# A nanobody against hydroxymethylpyrimidine/phosphomethylpyrimidine kinase

The nanobody covers a patch of hydroxymethylpyrimidine/phosphomethylpyrimidine kinase made of several helices and neighboring loops, where alanines and a phenylalanine lie among charged side chains and exposed backbone. Every structure and binding effect here is a computed estimate, and none has been measured.

Target sequence: MTAPTPPVTPPLVLTVAGSDSGGGAGIQADLKTMLALGTHGMSVLTAVTAQNSRGVQGAWELPVEAVRAQYRSVVDDIGVQAVKTGMLSSAELVETVAELLAGTDAPAVVDPVGVSKHGDALLASSALESVRTRLLPVATVATPNLDEVAQLTGVRVDDETDLRRAAAAVLAFGPRWALIKGGHLAGDAVDLLTDGSEEHWLRAPRLDNRHTHGTGCTLASAVACGLAKGQSVPVAVRAAKEYVTGAITAGFPLGGGIGPVDHGWALGE

Starting nanobody: QVQLVESGGGLVQPGRSLRLSCAASGYTLSKSAAAWYRQAPGKQRELVASIAAEDIEYYADSVKGRFTISRDNGKNTVYLQMNSLKPEDTAVYYCNVNAPKYWGQGTQVTVSS

Predicted structure:
Amino acid sequence: MTAPTPPVTPPLVLTVAGSDSGGGAGIQADLKTMLALGTHGMSVLTAVTAQNSRGVQGAWELPVEAVRAQYRSVVDDIGVQAVKTGMLSSAELVETVAELLAGTDAPAVVDPVGVSKHGDALLASSALESVRTRLLPVATVATPNLDEVAQLTGVRVDDETDLRRAAAAVLAFGPRWALIKGGHLAGDAVDLLTDGSEEHWLRAPRLDNRHTHGTGCTLASAVACGLAKGQSVPVAVRAAKEYVTGAITAGFPLGGGIGPVDHGWALGE
Amino acid sequence: QVQLVESGGGLVQPGRSLRLSCAASGYTLSKSAAAWYRQAPGKQRELVASIAAEDIEYYADSVKGRFTISRDNGKNTVYLQMNSLKPEDTAVYYCNVNAPKYWGQGTQVTVSS
Repeated sequence: MTAPTPPVTPPLVLTVAGSDSGGGAGIQADLKTMLALGTHGMSVLTAVTAQNSRGVQGAWELPVEAVRAQYRSVVDDIGVQAVKTGMLSSAELVETVAELLAGTDAPAVVDPVGVSKHGDALLASSALESVRTRLLPVATVATPNLDEVAQLTGVRVDDETDLRRAAAAVLAFGPRWALIKGGHLAGDAVDLLTDGSEEHWLRAPRLDNRHTHGTGCTLASAVACGLAKGQSVPVAVRAAKEYVTGAITAGFPLGGGIGPVDHGWALGE
Repeated sequence: QVQLVESGGGLVQPGRSLRLSCAASGYTLSKSAAAWYRQAPGKQRELVASIAAEDIEYYADSVKGRFTISRDNGKNTVYLQMNSLKPEDTAVYYCNVNAPKYWGQGTQVTVSS
């Protein structure tokens, strides 16, 4: 009988995001992804939502003091190897989180999901400006979709040539890498990952599953997991895309609305 | 071996203008995004203006209409023309390029009566 291998601390990944009480997105998706990918997931909760398969019925933003306290409790004792940010609903939260990230020696995956989708145009405008001027500058990887690119940069994408222009515009805000989630240009899903020098084109077949809740959160968290493992950005993104494709394929119904991706699809039986 | 050297800062009265320059060596500005950031005392560094490789310009809301970013590819230099300066513009201004990311040492701008 050989000597047992000593326990090894798994890679440490922090999500800074809101909750999803239905479990399909938010920190719930992030923590499930982190577990599925062999990391120790941690969370800083920025907002509580009452949320199910049909949508969001209520939301309560936490004070920035509570966000700082959670972040300090994690970083000062446990530490982090990568951070992922999700939806941040106010300029004050965006600026607070950007400050905390700037003081943290770890790669940051910034998912600007949700900045584009709220009913108060004035609040959306000020939060969006803080994303451009404070949060994106500290990102290792920014992961906007085409709607978010249009909101952040004014660039609209009609074809693959436009993806390079979109990426250049996002890189001008200062992330080290831009992952432009191109969606279905000419049928297949096409994403462009670039740092302005290297280009990595990620193509996947169109998936025909309606149960896709949490896709964006899951992709961003999976990238953060790869970075926490010491992978380069291109390696982490390719692995994350492969994982998310499996999660979407295995997405399942919940309730009367749209079900989630299956974060546990790769965990075996 | 990459150097970004800012110049053109100084003390000016409100309403006046300054022009900042950032000369690059070891890096070709025409093929990448270049930007100006600023940092006021006790605050996080923030993006002020940027110009992408395809000459897409961005301006922070606080400076739109007053500041203009430009570059001269023949001189490998990026500029920030700052008009109608306000006390709130007081900061150290940093030149930045982004792939890979490099920073200049900064130039102080002080707007005070």

Numbering runs sequentially along each chain, without an antibody scheme. Each candidate carries edits to the nanobody and is compared with the parent sequence, the best design up to that point.

## The CDR2 and CDR3 loops

Does S50I+K101D do anything to binding at all?

Prediction: Yes, it weakens it greatly. In the parent sequence, Ser50 in CDR2 hydrogen-bonds to the backbone of target Ala172, and Lys101 in CDR3 to that of target Pro137 and Gly174. Neither isoleucine nor aspartate can donate such side-chain bonds. The candidate has no reliable placement, and either edit could be responsible.

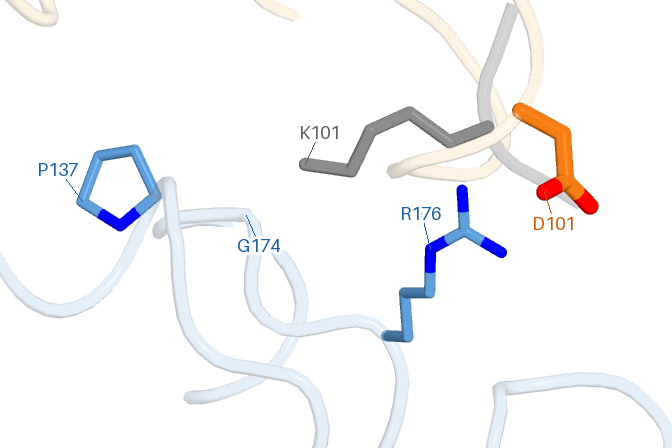
K101D overlaid on the parent's pose near target Pro137, Gly174 and Arg176, with the old side chain gray, the new one orange and target residues blue. Only one of the repeated predictions is pictured each time, with dashes for its possible hydrogen bonds; the description keeps to bonds found in a majority of the models.

What is the binding outcome of E54W+N98Y?

Prediction: A large reduction. Glu54 in CDR2 rests against target Arg165, while Asn98 in CDR3 hydrogen-bonds to the backbone of target Leu171 and Pro175. Bulky rings may crowd either site, but no dependable pose emerges and the two effects cannot be separated.

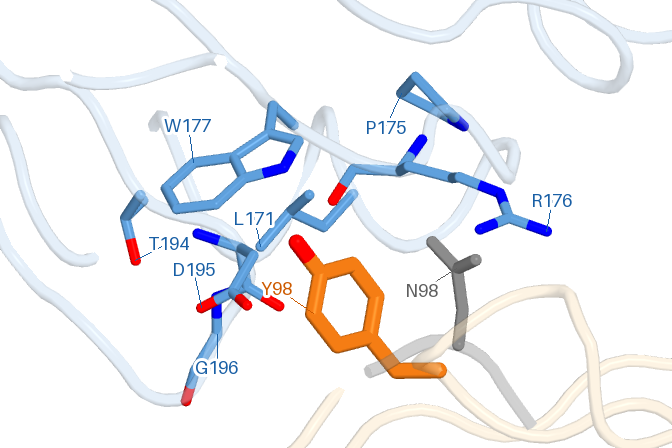
N98Y overlaid on the parent's pose near target Leu171, Pro175 and Arg176.

Does I56T bring stronger binding than the parent sequence has?

Prediction: No, binding weakens sharply. Ile56 in CDR2 only grazes target Val155, Arg165 and Ala169, yet with threonine the model cannot settle on a complex. Such light contacts hardly explain the drop, though a smaller, more polar side chain may cover this patch poorly.

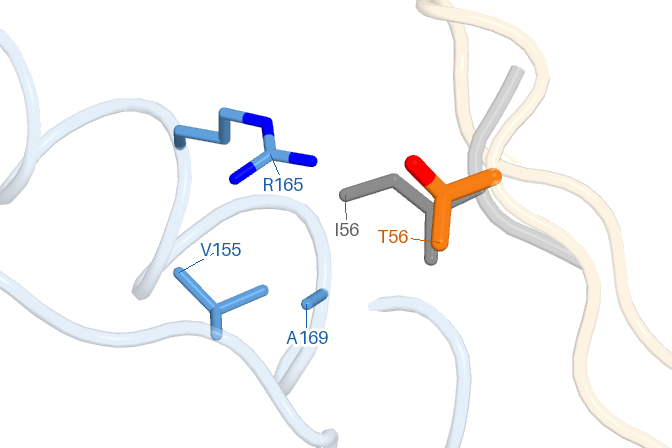
I56T overlaid on the parent's pose near target Val155, Arg165 and Ala169.

Does E54Q have any effect on binding?

Prediction: Yes, it weakens it severely, leaving the pose uncertain. Glutamine keeps roughly the shape of Glu54 but lacks its negative charge. Attraction to the adjacent target Arg165 may therefore matter, although the parent sequence shows only packing there and no salt bridge.

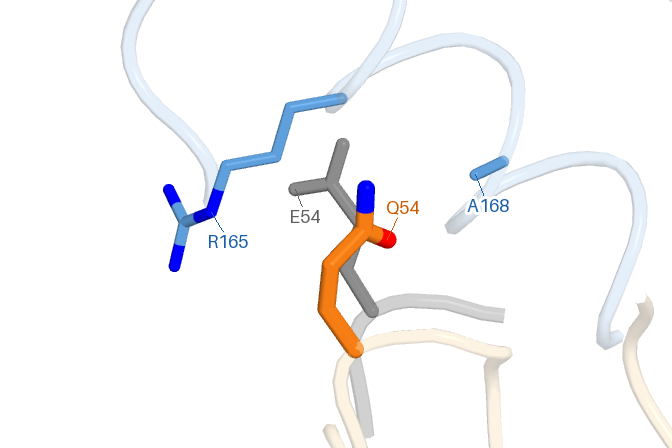
E54Q overlaid on the parent's pose near target Arg165 and Ala168.

What happens to binding with N98E?

Prediction: A steep reduction, with no trustworthy pose. The amide of Asn98 can donate hydrogen bonds to the target backbone at Leu171 and Pro175, beside Gly174. Glutamate is longer and only accepts such bonds, so it probably sits badly among backbone carbonyls.

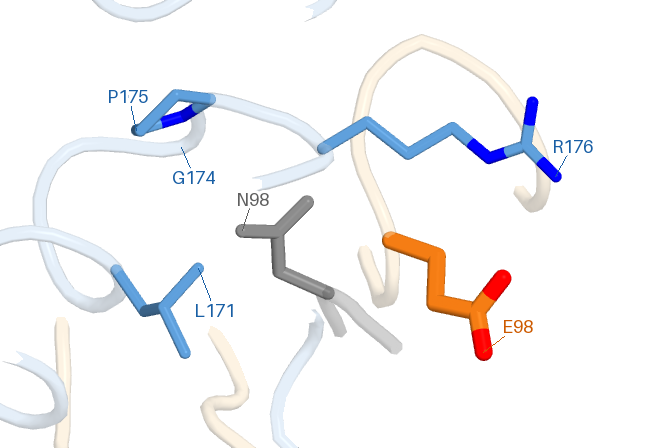
N98E with target Leu171, Gly174, Pro175 and Arg176.

## CDR1 and the helix-facing side of CDR2

Does S32R+Y58F bind more strongly than the parent sequence?

Prediction: Yes, stronger binding results. In CDR1, Ser32 has no lasting contact, whereas Arg32 brushes target Gly196 and Ser197. In CDR2, Tyr58 hydrogen-bonds to target Glu129 and lies against Arg132, Thr133 and Phe173; of these contacts, Phe58 retains only Phe173. The hydroxyl thus seems dispensable, but neither edit can claim the gain alone. Both pass into the new parent sequence.

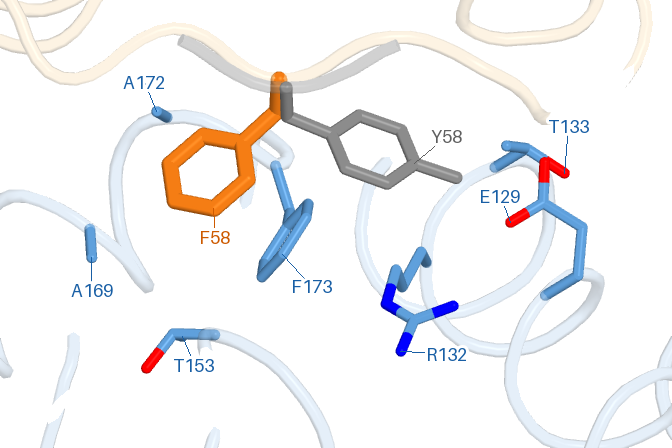
Y58F with target Glu129, Arg132, Thr133 and Phe173.

Does I56L do anything to binding?

Prediction: Not really, it is about neutral. Ile56 now sits against target Arg165 and Ala169, while leucine keeps just the Arg165 contact. A nonpolar side chain of equal size apparently serves about as well. The parent sequence retains Ile56.

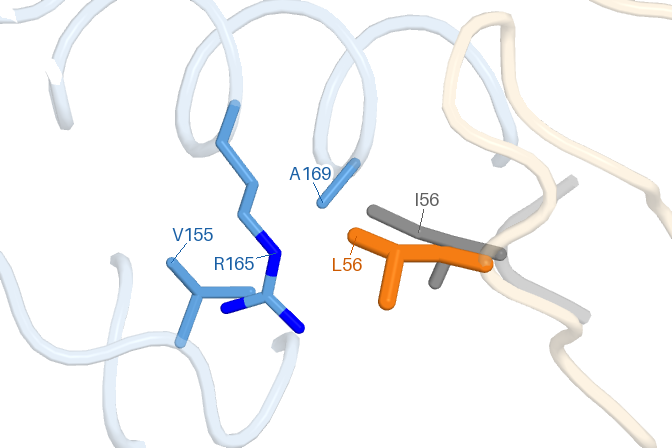
I56L with target Val155, Arg165 and Ala169.

What is the binding outcome of A52I?

Prediction: A large reduction. Ala52 in CDR2 meets target Ala168 on a helix, and the isoleucine version finds no convincing placement. Alanine against alanine suggests a close approach, with little room for a larger, branched side chain.

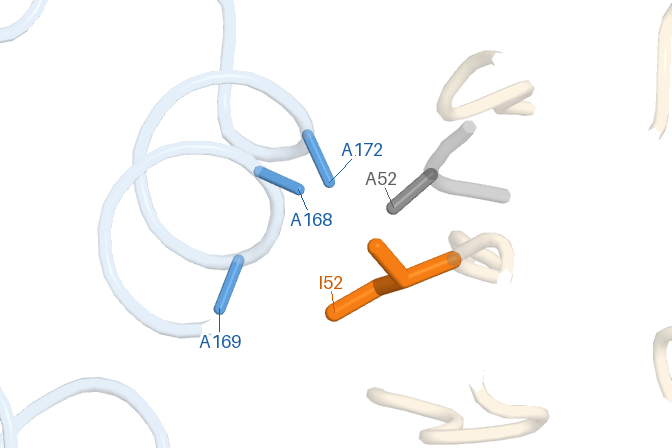
A52I with target Ala168, Ala169 and Ala172.

Does F58L strengthen binding over the parent sequence?

Prediction: No, binding weakens greatly and the pose becomes unreliable. Phe58 leans on target Phe173, as tyrosine does in the starting design. Leucine is also hydrophobic, so the likely missing ingredient is the reach and flat face of an aromatic ring.

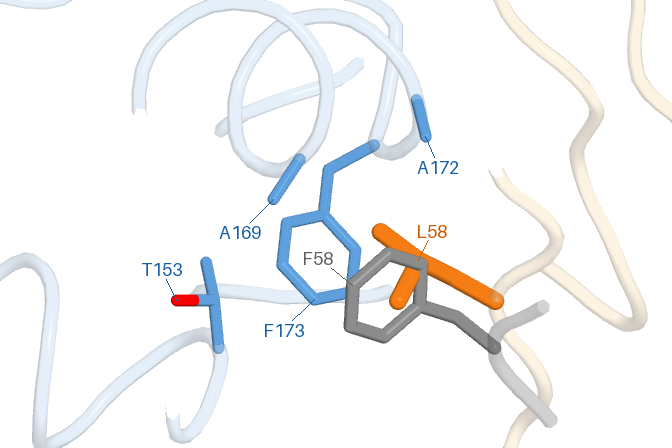
F58L with target Ala169, Ala172 and Phe173.

Does I56E change binding at all?

Prediction: Yes, it weakens it drastically. Ile56 touches target Arg165 and Ala169, and although glutamate could in principle pair with the arginine, no credible complex forms. With leucine tolerated and threonine disfavored, this site seems to need nonpolar bulk against the alanine and the arginine's carbon chain.

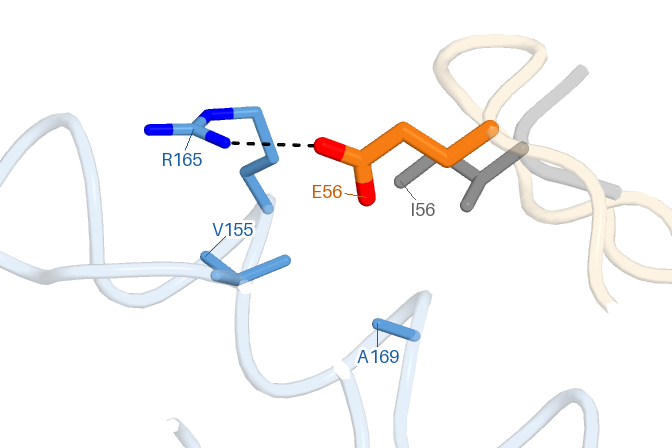
I56E with target Val155, Arg165 and Ala169.

## CDR3 and the target's loops

What does A99Q mean for binding?

Prediction: An improvement. Ala99 in CDR3 rests on target Asp195 and glutamine keeps that contact, while the nanobody's Lys101 gains one with target Arg176. A longer polar side chain plausibly suits this polar loop and may help seat CDR3. A99Q joins the parent sequence.

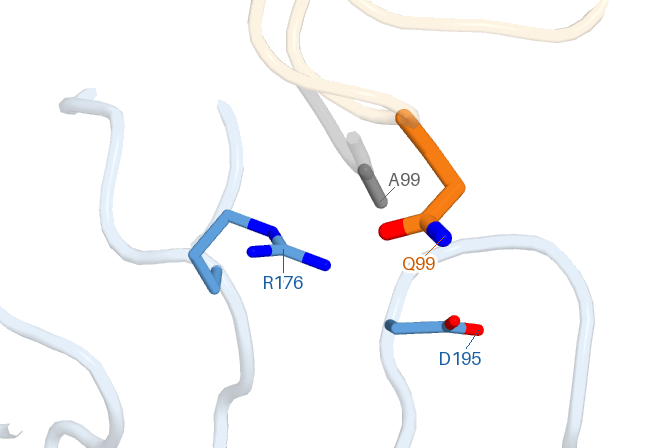
A99Q with target Arg176 and Asp195.

Does N98R bring stronger binding than the parent sequence has?

Prediction: No, binding weakens greatly. Asn98 here lies against target Gly174; arginine keeps that contact and adds hydrogen bonds to the backbone of Gly174 and Pro175. Elsewhere, Glu54 gains contact with target Ala168, while Lys101 loses target Arg176. These changes do not readily explain so large a loss. Tyrosine, glutamate and arginine are all bigger than asparagine, so space may be the limit.

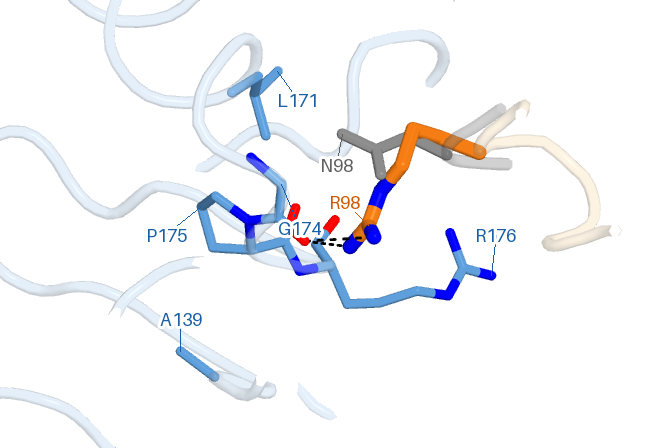
N98R with target Leu171, Gly174, Pro175 and Arg176.

Does K101E affect binding?

Prediction: Yes, it weakens it greatly. Lys101 hydrogen-bonds to the backbone of target Pro137 and Gly174 and touches Arg176, whereas glutamate holds no stable contact. Backbone carbonyls probably need a donor here, which would also make K101D a sufficient explanation for the first candidate's loss, without clearing S50I.

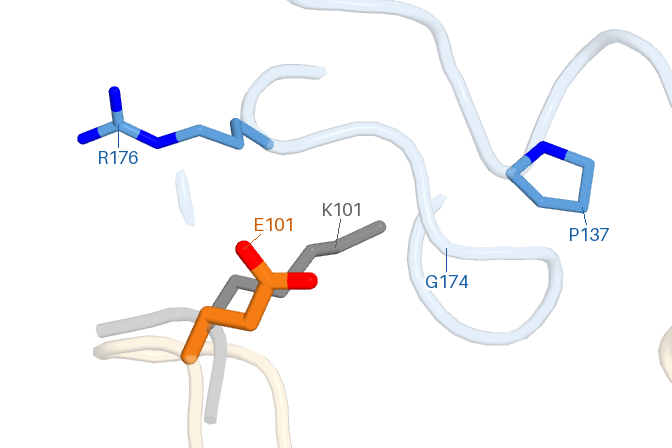
K101E with target Pro137, Gly174 and Arg176.

## The target's alanine-rich helix

What is the binding outcome of A52G+I56L?

Prediction: A large reduction, with no dependable pose. In the parent sequence, Ala52 touches target Ala168 and Ile56 touches target Ala169. Since I56L alone is neutral in an earlier parent, suspicion falls on glycine, which removes a packing methyl group and may loosen CDR2. A joint effect remains possible.

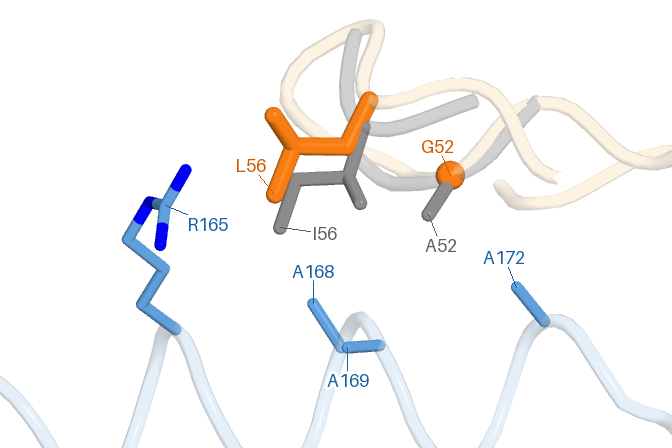
A52G+I56L overlaid on the parent's pose near target Arg165, Ala168, Ala169 and Ala172.

Does A33V bind more strongly than the parent sequence?

Prediction: Yes, much stronger binding results. Ala33 in CDR1 has no persistent contact in this parent, but valine reaches target Leu171. The nanobody's Glu54 also gains a backbone hydrogen bond to target Arg165 and settles against Arg165 and Ala168. The two added methyl groups likely fill a nonpolar gap and help the nanobody seat along the helix. The edit is kept.

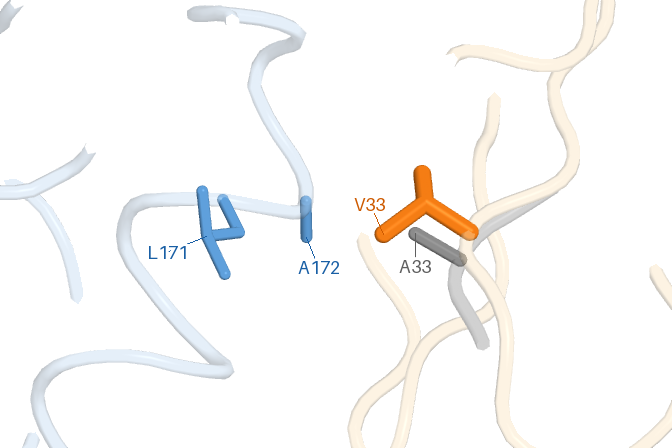
A33V with target Leu171 and Ala172.

## The whole interface

The best design carries S32R+A33V+Y58F+A99Q. It has a confidently modelled interface and is predicted to bind far better than the starting nanobody.

Final sequence: QVQLVESGGGLVQPGRSLRLSCAASGYTLSKRVAAWYRQAPGKQRELVASIAAEDIEFYADSVKGRFTISRDNGKNTVYLQMNSLKPEDTAVYYCNVNQPKYWGQGTQVTVSS

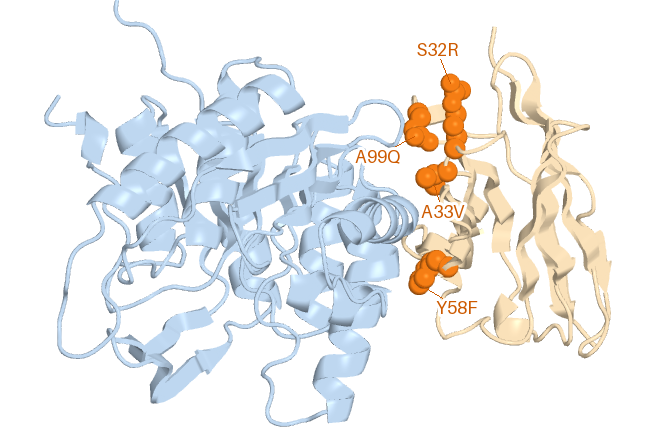
The final complex, with the target pale blue, the nanobody pale orange and side chains that differ from the start as orange spheres.

Along the target's helix from Arg165 to Phe173, the predictions favor closely fitted nonpolar side chains on the nanobody: valine at 33 against Leu171, alanine at 52, isoleucine or leucine at 56, and an aromatic ring at 58 against Phe173. They also favor glutamate at 54, beside target Arg165. Arg32 has no steady contact in the final model, so its value is unclear.

At the target's loops, the predictions favor hydrogen-bond donors in CDR3: a compact asparagine at 98, lysine at 101, and glutamine at 99, which in the final model bonds to the backbone of target Asp195. Ser50 bonds to the backbone of target Ala172 but is never edited alone. The framework supplies further, untested contacts, including Tyr37 on target Pro137, Glu46 in a salt bridge with target Arg134, and Leu47 on target Thr133 and Phe173.

The predictions argue against larger residues at 52 or 98, probably glycine at 52, polar residues at 56, and negative charge at 101, and against giving up the charge at 54 or the ring at 58.